The target is a bacterial MaoC-like domain-containing protein.

Target sequence: MSLNASDLKEGTTHSARLVEDLKRTQIVQYAGSSGDYNPIHTDELFATQAAGYPGVFAHGMLTMGMTGKMLTDYVGDGRLTKFGVRFTNQVWPGDDLDSTATFENMEDVDGETLANFEVTTINQDGAVVLKGYAQARVD

Starting antibody Fv, numbered sequentially along each chain: VH: QVQLLESGAVLARPGTSVKISCKASGFTFTEYIMHWVKQRPGQGLEWIGGNLALLGKTMYDPKFQGRVTITADTSTSTVFMELSSLRSEDTAVYYCARGIRRRFAYWGQGTLVTVSS VL: DIQMTQSPSSLSASVGDRVTITCKASQDISDFLSWYQQKPEKAPKSLIYYADNLADGVPSRFSGSGSGTDYTLTISSLQPEDFATYYCLQKKSKPYTFGGGTKVEIK

In silico complex, binder last:
């Protein structure tokens, strides 16, 4: 399904729960599928003893991937034209994540209507783990 | 450094309302849930609820819902708790706290509210 | 609501003693359990989170263990500054609930 311009007005938001109780095995699965085996994500002894973290944590790109799925579910497959983020806090095993897209404005580019969104992903403590923007073609 | 500074002690009569405050510094106020915790004299700790200013979301333990209002002022980095229809069992110290990684890592000094006729 | 049953409610001990305190949850809380120390007229202080991780600045004589519904705080060698009341907290689900507390007193 696709998102219609008539459904978007100032203050429109869309939210989704991305994950509950993120498991270490989900991080390992992402390491395998992405090829990112950095030991800060996969090796508890390295993360704590060599890198000084409290433990392993999720790849930023895993969080971005889950946020991106919320966006594509919202705007429709093939509609997302821009998606950019900054990672602002680590995502730990055991975290619950929620993401919100907030409509900002529309613009016309090359005969297409593009909606612009602010994107925020938070954990169960309210801490922001990802901030960014998205742009999508709407009908 | 994170600091949570609560308002001063309050003496109140039954049936009235009280509003207490917690001013935060040393972190981005809007990006963390600010919580309130009750402790009656000689008793344990009870979570009341919290506010996430970034999203304008407030949450409550059902036991307090209806009598407690938690609000925030982002311009002063302050969270408030208003408790109405005061009863003697509302006499307690009320702490504000900030959660991280599924714990309350930072606490205010506590505000004593005394309800007596 | 998840009920937290903490025991004992109080205990007497001497400096140097090993002290154990337990919390039992009414359902699985997935290690989302933390421990706090509170001295009279002071705010609680975070000791342990995620069942077994020491908070910053907490002495290594404190340790946490357990899983599922059963959790334990251990003080391996009690020091004079450890006489206080200890609380567990679950943050698996709202409402967040504390155990009833354990007062550790000097014998």
């Amino acid at each position: 399904m696709s998102l219609n311009a008539s459904d978007l007005k100032e203050g429109t938001t869309h939210s989704a729960r991305l994950v509950e109780d993120l498991k270490r095995t989900q991080i390992v699965q992402y390491a395998g599928s992405s090829g990112d085996y950095n030991p800060i994500h996969t090796d508890e002894l390295f993360a704590t003893q060599a890198a000084g973290y409290p433990g392993v944590f999720a790849h930023g790109m895993l969080t971005m991937g889950m946020t991106g799925k919320m966006l594509t579910d919202y705007v429709g497959d093939g509609r997302l034209t821009k998606f950019g983020v900054r990672f602002t806090n680590q995502v730990w095993p055991g975290d619950d994540l929620d993401s919100t897209a907030t409509f900002e404005n529309m613009e016309d580019v090359d005969g297409e209507t593009l909606a612009n969104f602010e994107v925020t992903t938070i954990n169960q403590d309210g801490a922001v783990v990802l901030k960014g923007y998205a742009q999508a073609r709407v009908d | 450094q994170v600091q949570l500074l609560e308002s001063g002690a309050v003496l109140a009569r039954p049936g009235t309302s009280v509003k207490i405050s917690c001013k935060a510094s040393g972190f981005t106020f809007t990006e963390y849930i600010m919580h309130w915790v009750k402790q009656r004299p000689g008793q344990g700790l009870e979570w009341i609820g919290g506010n996430l200013a970034l999203l304008g979301k407030t949450m409550y333990d059902p036991k307090f819902q209806g009598r407690v209002t938690i609000t925030a002022d982002t311009s002063t980095s302050t969270v408030f708790m208003e408790l109405s229809s005061l009863r003697s069992e509302d006499t307690a110290v009320y702490y504000c706290a900030r959660g991280i990684r599924r714990r309350f890592a930072y606490w205010g000094q506590g505000t004593l509210v005394t309800v007596s006729s | 609501d998840i009920q937290m049953t903490q025991s004992p409610s109080s205990l007497s001990a001497s400096v140097g003693d090993r002290v154990t305190i337990t919390c039992k949850a009414s359902q699985d809380i997935s290690d989302f359990l933390s421990w706090y120390q509170q001295k009279p007229e002071k705010a609680p202080k975070s000791l342990i989170y995620y069942a077994d991780n020491l908070a910053d600045g907490v002495p290594s004589r404190f340790s946490g263990s357990g899983s599922g519904t059963d959790y334990t705080l251990t003080i391996s060698s009690l020091q004079p500054e450890d006489f206080a009341t200890y609380y567990c907290l679950q943050k698996k689900s709202k409402p967040y609930t504390f155990g009833g507390g354990t007062k550790v007193e000097i014998k």

Every structure and binding outcome here is a computed prediction, not a measurement.

## Step 1

VH Ile33 (CDR-H1) hydrogen-bonds through its backbone to target Asp125 and, like VH Leu52 (CDR-H2), rests on Gly126. VL Tyr50 (CDR-L2) grazes target Pro93. What do VH Ile33 to Thr, VH Leu52 to Trp and VL Tyr50 to Phe do to the interaction?

Result: It is predicted to loosen greatly, and no reliable pose emerges. Tryptophan may be too bulky against this loop, or threonine too polar.

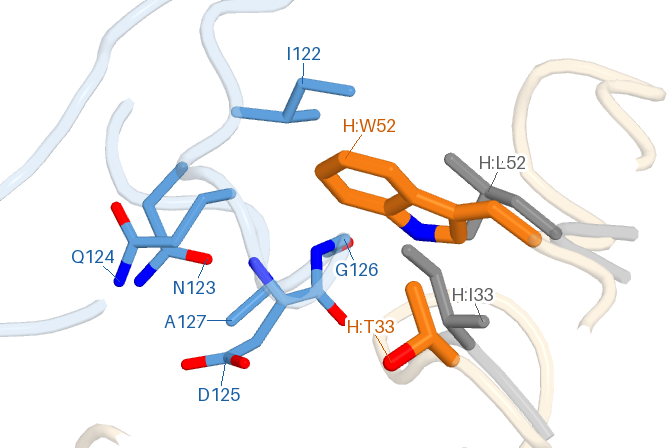
VH Leu52 to Trp and Ile33 to Thr, overlaid on the earlier pose near target residues 122–127, with old side chains gray, new ones orange and the target blue. The close-ups each come from a single predicted structure, whose polar contacts are dashed; the discussion ignores those that don't recur across predictions.

## Step 2

VH Arg102 (CDR-H3) forms a salt bridge with target Asp96, hydrogen-bonds to Gly94 and Asp125, and lies against Gln124. VL Tyr49 (framework) and Tyr50 brush target Pro54 and Pro93, respectively. Do VH Arg102 to Glu, VL Tyr49 to Thr and VL Tyr50 to Trp improve binding?

Result: No, predicted binding declines sharply, with no dependable pose. Glutamate probably meets repulsion from the target's aspartates.

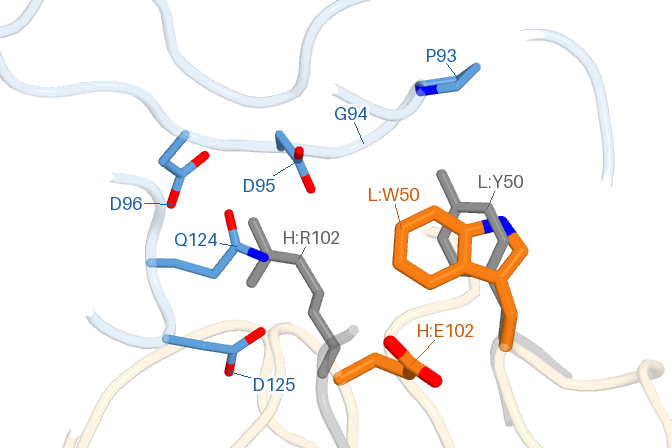
VH Arg102 to Glu and VL Tyr50 to Trp, overlaid on the earlier pose near target Asp96 and Asp125.

## Step 3

VH Leu55 (CDR-H2) skims target Ile122, VL Phe32 (CDR-L1) rests on Asp21 and Gly94, and VL Asn53 (CDR-L2) grazes Pro54. Gain, loss or no change from VH Leu55 to Tyr, VL Phe32 to His and VL Asn53 to Ile?

Result: A large predicted gain, and all three carry forward. VH Tyr55 packs against target Ile122. VL His32 keeps Gly94 and hydrogen-bonds to Asp21, VL Tyr50 settles on Gly94, and VL Ile53 still only grazes Pro54. Fuller hydrophobic contact and a polar partner for the aspartate may both help.

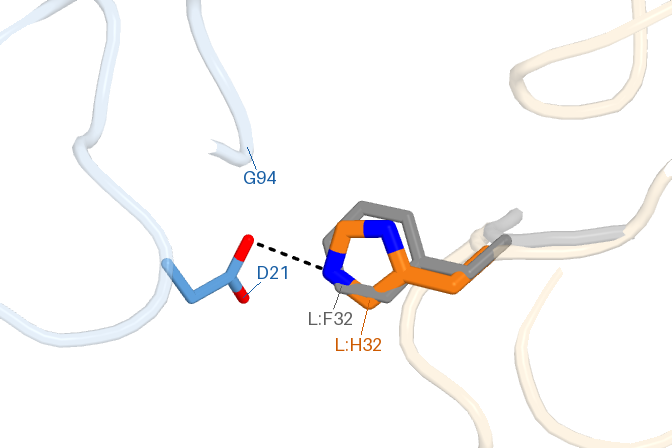
VL Phe32 to His beside target Asp21 and Gly94.

## Step 4

VH Tyr32 (CDR-H1) covers target Ala127. In CDR-H3, VH Gly99 grazes target Asp125, while VH Arg101 lies on Trp92 and hydrogen-bonds to Asp125 through its backbone. Do VH Tyr32 to Gly, Gly99 to Ser and Arg101 to Phe strengthen binding?

Result: No, modelled binding weakens greatly. VH Gly32 gains a backbone bond to target Gly126 and VH Ser99 meets Asp125, but packing on Ala127, Trp92 and Gly126 disappears. These losses likely outweigh the additions.

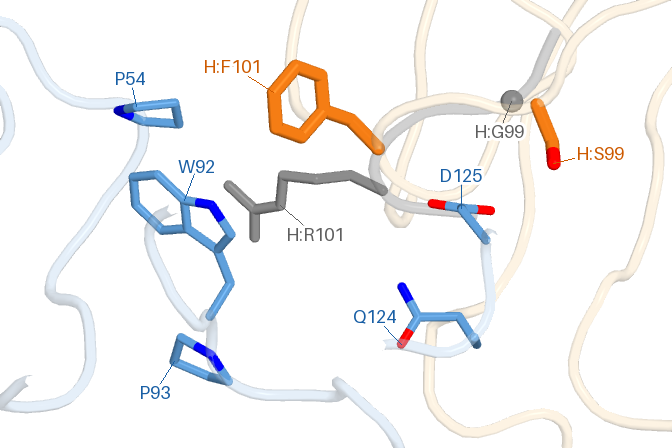
VH Arg101 to Phe and Gly99 to Ser near target Trp92 and Asp125.

## Step 5

VH Glu31 (CDR-H1) pairs with target Lys131, touches Val128 and shares a backbone bond with Ala127. VH Arg101 and Arg102 hold target Trp92 and Asp96. Are VH Glu31 to Leu, Arg101 to Met and Arg102 to Asn cause for concern?

Result: Yes, binding is predicted to be far worse, and the pose is uncertain. Neutral side chains cannot make either salt bridge, a plausible cause.

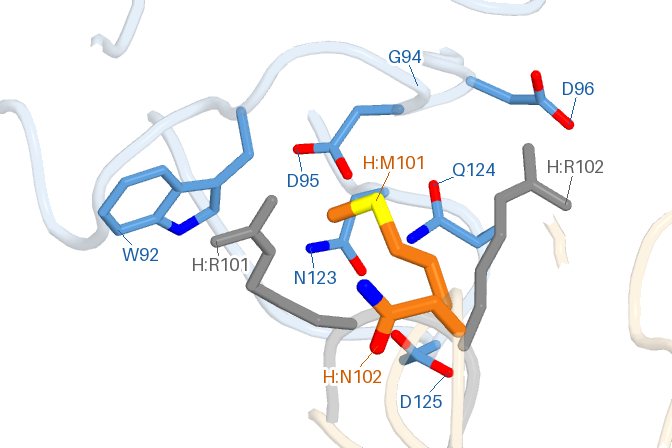
VH Arg101 to Met and Arg102 to Asn, overlaid on the earlier pose near target Trp92 and Asp96.

## Step 6

The same arginines both bond to target Asp125, and VL His32 bonds to Asp21. What happens to the interaction with VH Arg101 to Val, VH Arg102 to Tyr and VL His32 to Thr?

Result: It loosens greatly in the prediction, leaving no trustworthy pose. Removing two positive charges probably suits this acidic patch poorly.

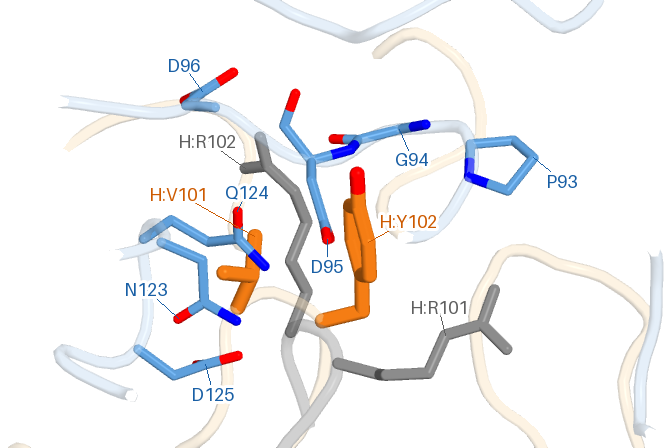
VH Arg102 to Tyr and Arg101 to Val, overlaid on the earlier pose near target Asp96 and Asp125.

## Step 7

VH Ile33 sits on target Asp125 and Gly126, VH Ile100 (CDR-H3) brushes Asp125, and VL Ser30 (CDR-L1) brushes Asp21. Do VH Ile33 to Val, VH Ile100 to Val and VL Ser30 to Asn improve on the best design so far?

Result: No, computed binding declines steeply. VH Val33 keeps target Asp125 but loses Gly126, VH Val100 still brushes Asp125, and VL Asn30 adds a hydrogen bond to Asp21. These small shifts do not explain the drop.

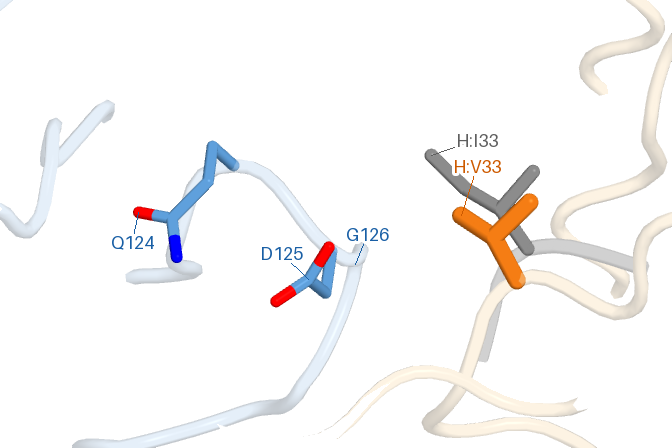
VH Ile33 to Val beside target Asp125 and Gly126.

## Step 8

VH Tyr32 covers target Ala127, VH Leu54 (CDR-H2) skims Thr120, Ile122 and Val128, and VL Tyr50 rests on Gly94. Gain, loss or no change from VH Tyr32 to Arg, VH Leu54 to Ser and VL Tyr50 to Pro?

Result: A large predicted loss. VH Arg32 still reaches target Ala127, but VH Ser54 and VL Pro50 make no lasting contact, and the salt bridge to Lys131 breaks. New polar contacts with target Asp21 apparently cannot compensate.

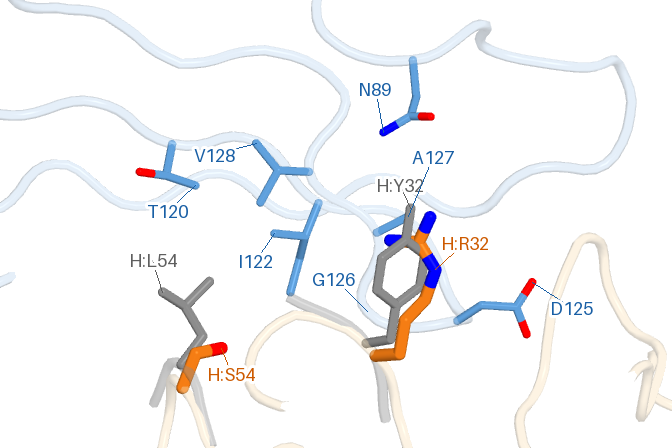
VH Tyr32 to Arg and Leu54 to Ser near target Ile122, Ala127 and Val128.

## Step 9

VH Glu31 pairs with target Lys131, while VH Gly99 and VL Ile53 graze Asp125 and Pro54, respectively. Do VH Glu31 to Gly, VH Gly99 to Asp and VL Ile53 to Leu bring stronger binding?

Result: No, binding is expected to weaken greatly, and no convincing pose forms. Glycine gives up the salt bridge, and the new aspartate may crowd or repel target Asp125.

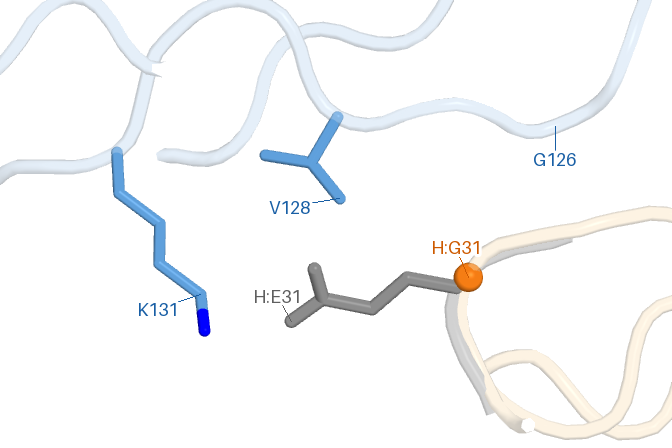
VH Glu31 to Gly, overlaid on the earlier pose near target Val128 and Lys131.

## Step 10

VH Glu31, Arg101 and Arg102 engage target Lys131, Trp92 and Asp96, respectively. Should one worry about VH Glu31 to Tyr, Arg101 to Val and Arg102 to Pro?

Result: Yes, predicted binding worsens severely, without a reliable pose. Both salt bridges become impossible, and proline, which lacks a backbone NH, may also disturb bonding to target Asp125.

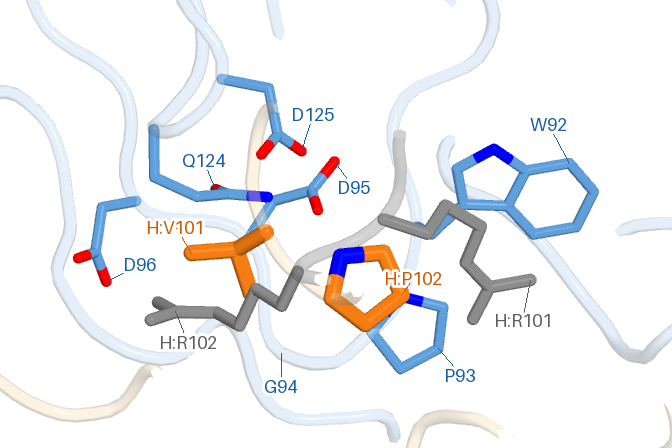
VH Arg101 to Val and Arg102 to Pro, overlaid on the earlier pose near target Trp92, Asp96 and Asp125.

## Step 11

VH Ile33 and Leu52 meet target Gly126, and VH Leu54 lightly touches the neighboring Ile122. How do VH Ile33 to Lys, Leu52 to Arg and Leu54 to Phe affect the interaction?

Result: It is predicted to loosen drastically, and the pose is unresolved. Long, charged side chains may fit poorly where aliphatic ones lay against the loop.

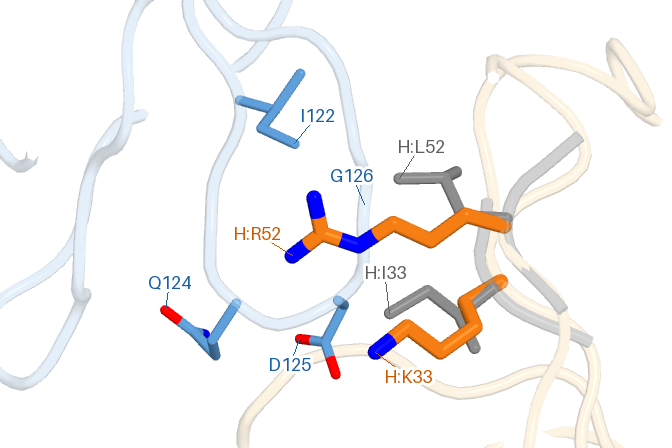
VH Leu52 to Arg and Ile33 to Lys, overlaid on the earlier pose near target Asp125 and Gly126.

## Step 12

VH Tyr32 covers target Ala127, VH Ile33 contacts Asp125 and Gly126, and VL His32 bonds to Asp21. Do VH Tyr32 to Arg, VH Ile33 to Trp and VL His32 to Phe improve binding?

Result: No, modelled binding declines greatly. VH Arg32 keeps target Ala127, and VH Trp33 keeps Asp125 but loses Gly126. VL Phe32 touches Asp21 and Gly94 without the hydrogen bond, whose loss may contribute.

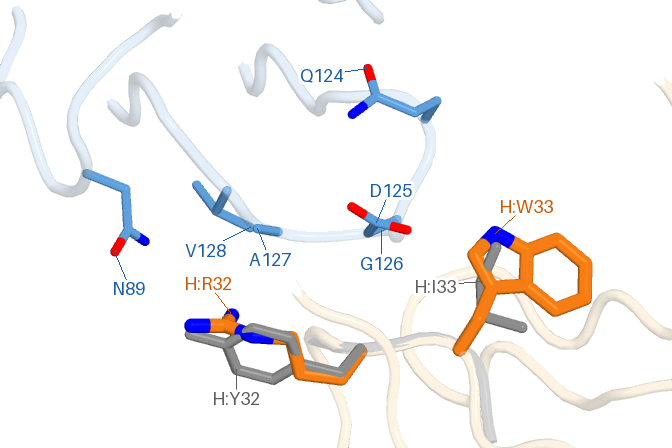
VH Ile33 to Trp and Tyr32 to Arg near target Asp125, Gly126 and Ala127.

## Step 13

VH Met34 (CDR-H1) has no lasting target contact, VH Ile100 brushes target Asp125, and VL Lys91 (CDR-L3) forms a salt bridge with that aspartate. Gain, loss or no change from VH Met34 to Leu, VH Ile100 to Asp and VL Lys91 to Ala?

Result: A predicted gain, and all three carry forward. VH Leu34 and VL Ala91 stay clear of the target, VH Asp100 only brushes Asp125, and VL Tyr50 adds packing on Pro93. The salt bridge appears dispensable here, though the contacts do not clearly explain the gain.

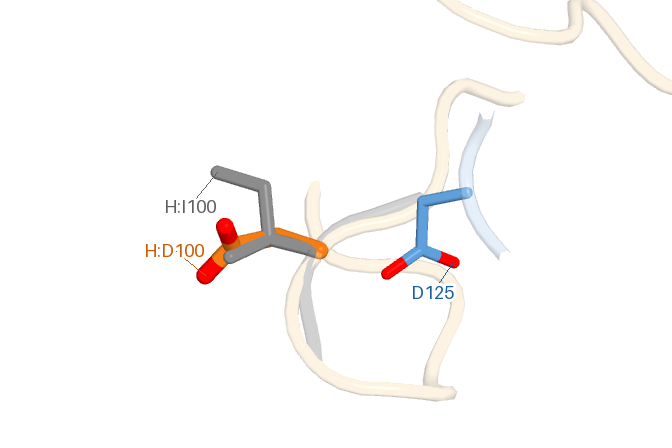
VH Ile100 to Asp beside target Asp125.

## Step 14

VH Thr28 and Thr30 (CDR-H1) and VL Lys94 (CDR-L3) make no persistent target contact. Do VH Thr28 to Ile, VH Thr30 to Ser and VL Lys94 to Arg strengthen binding?

Result: No, predicted binding roughly matches the best design so far, which stays unchanged. Only VL Arg94 reaches the target, grazing Gln124, so these positions are probably peripheral.

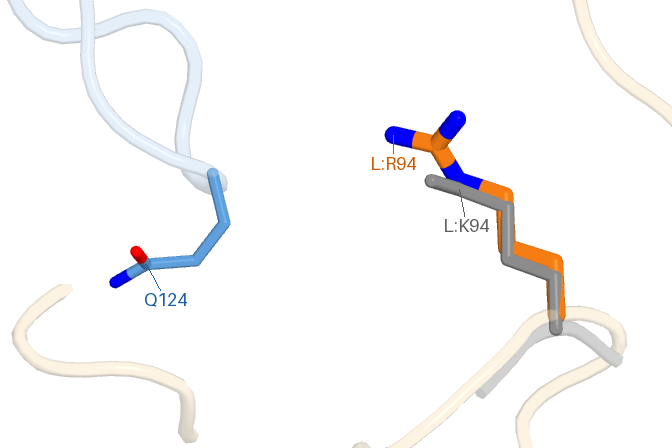
VL Lys94 to Arg near target Gln124.

## What the predictions favor

The best design combines the replacements from steps 3 and 13 and is predicted to bind far better than the start.

Final sequence: VH: QVQLLESGAVLARPGTSVKISCKASGFTFTEYILHWVKQRPGQGLEWIGGNLALYGKTMYDPKFQGRVTITADTSTSTVFMELSSLRSEDTAVYYCARGDRRRFAYWGQGTLVTVSS VL: DIQMTQSPSSLSASVGDRVTITCKASQDISDHLSWYQQKPEKAPKSLIYYADILADGVPSRFSGSGSGTDYTLTISSLQPEDFATYYCLQAKSKPYTFGGGTKVEIK

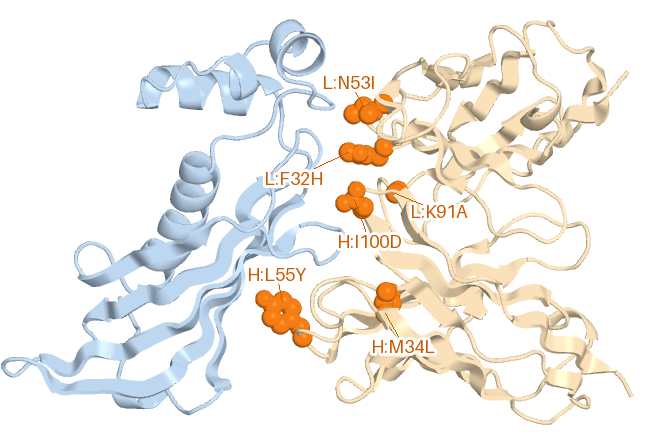
The final complex, with the target pale blue, the binder pale orange and changed side chains as orange spheres.

Replacements always came in groups, so each preference is an inference. The predictions favor charged anchors: VH Arg102 at target Asp96, VH Glu31 at Lys131, and VH Arg101 lying on Trp92. Around the target's 124–128 loop, they favor aliphatic VH Ile33 and Leu52, aromatic VH Tyr32, and backbone hydrogen bonds to Asp125, which need not have a lysine partner.

At the edges, they favor aromatic rings: VH Tyr55 on target Thr100 and Ile122, VL Tyr50 on Pro93 and Gly94, and VL His32, which also hydrogen-bonds to Asp21. They disfavor neutralizing or reversing the charged anchors, putting bulky or charged residues at VH 33 and 52, and trading established packing for extra polar contacts.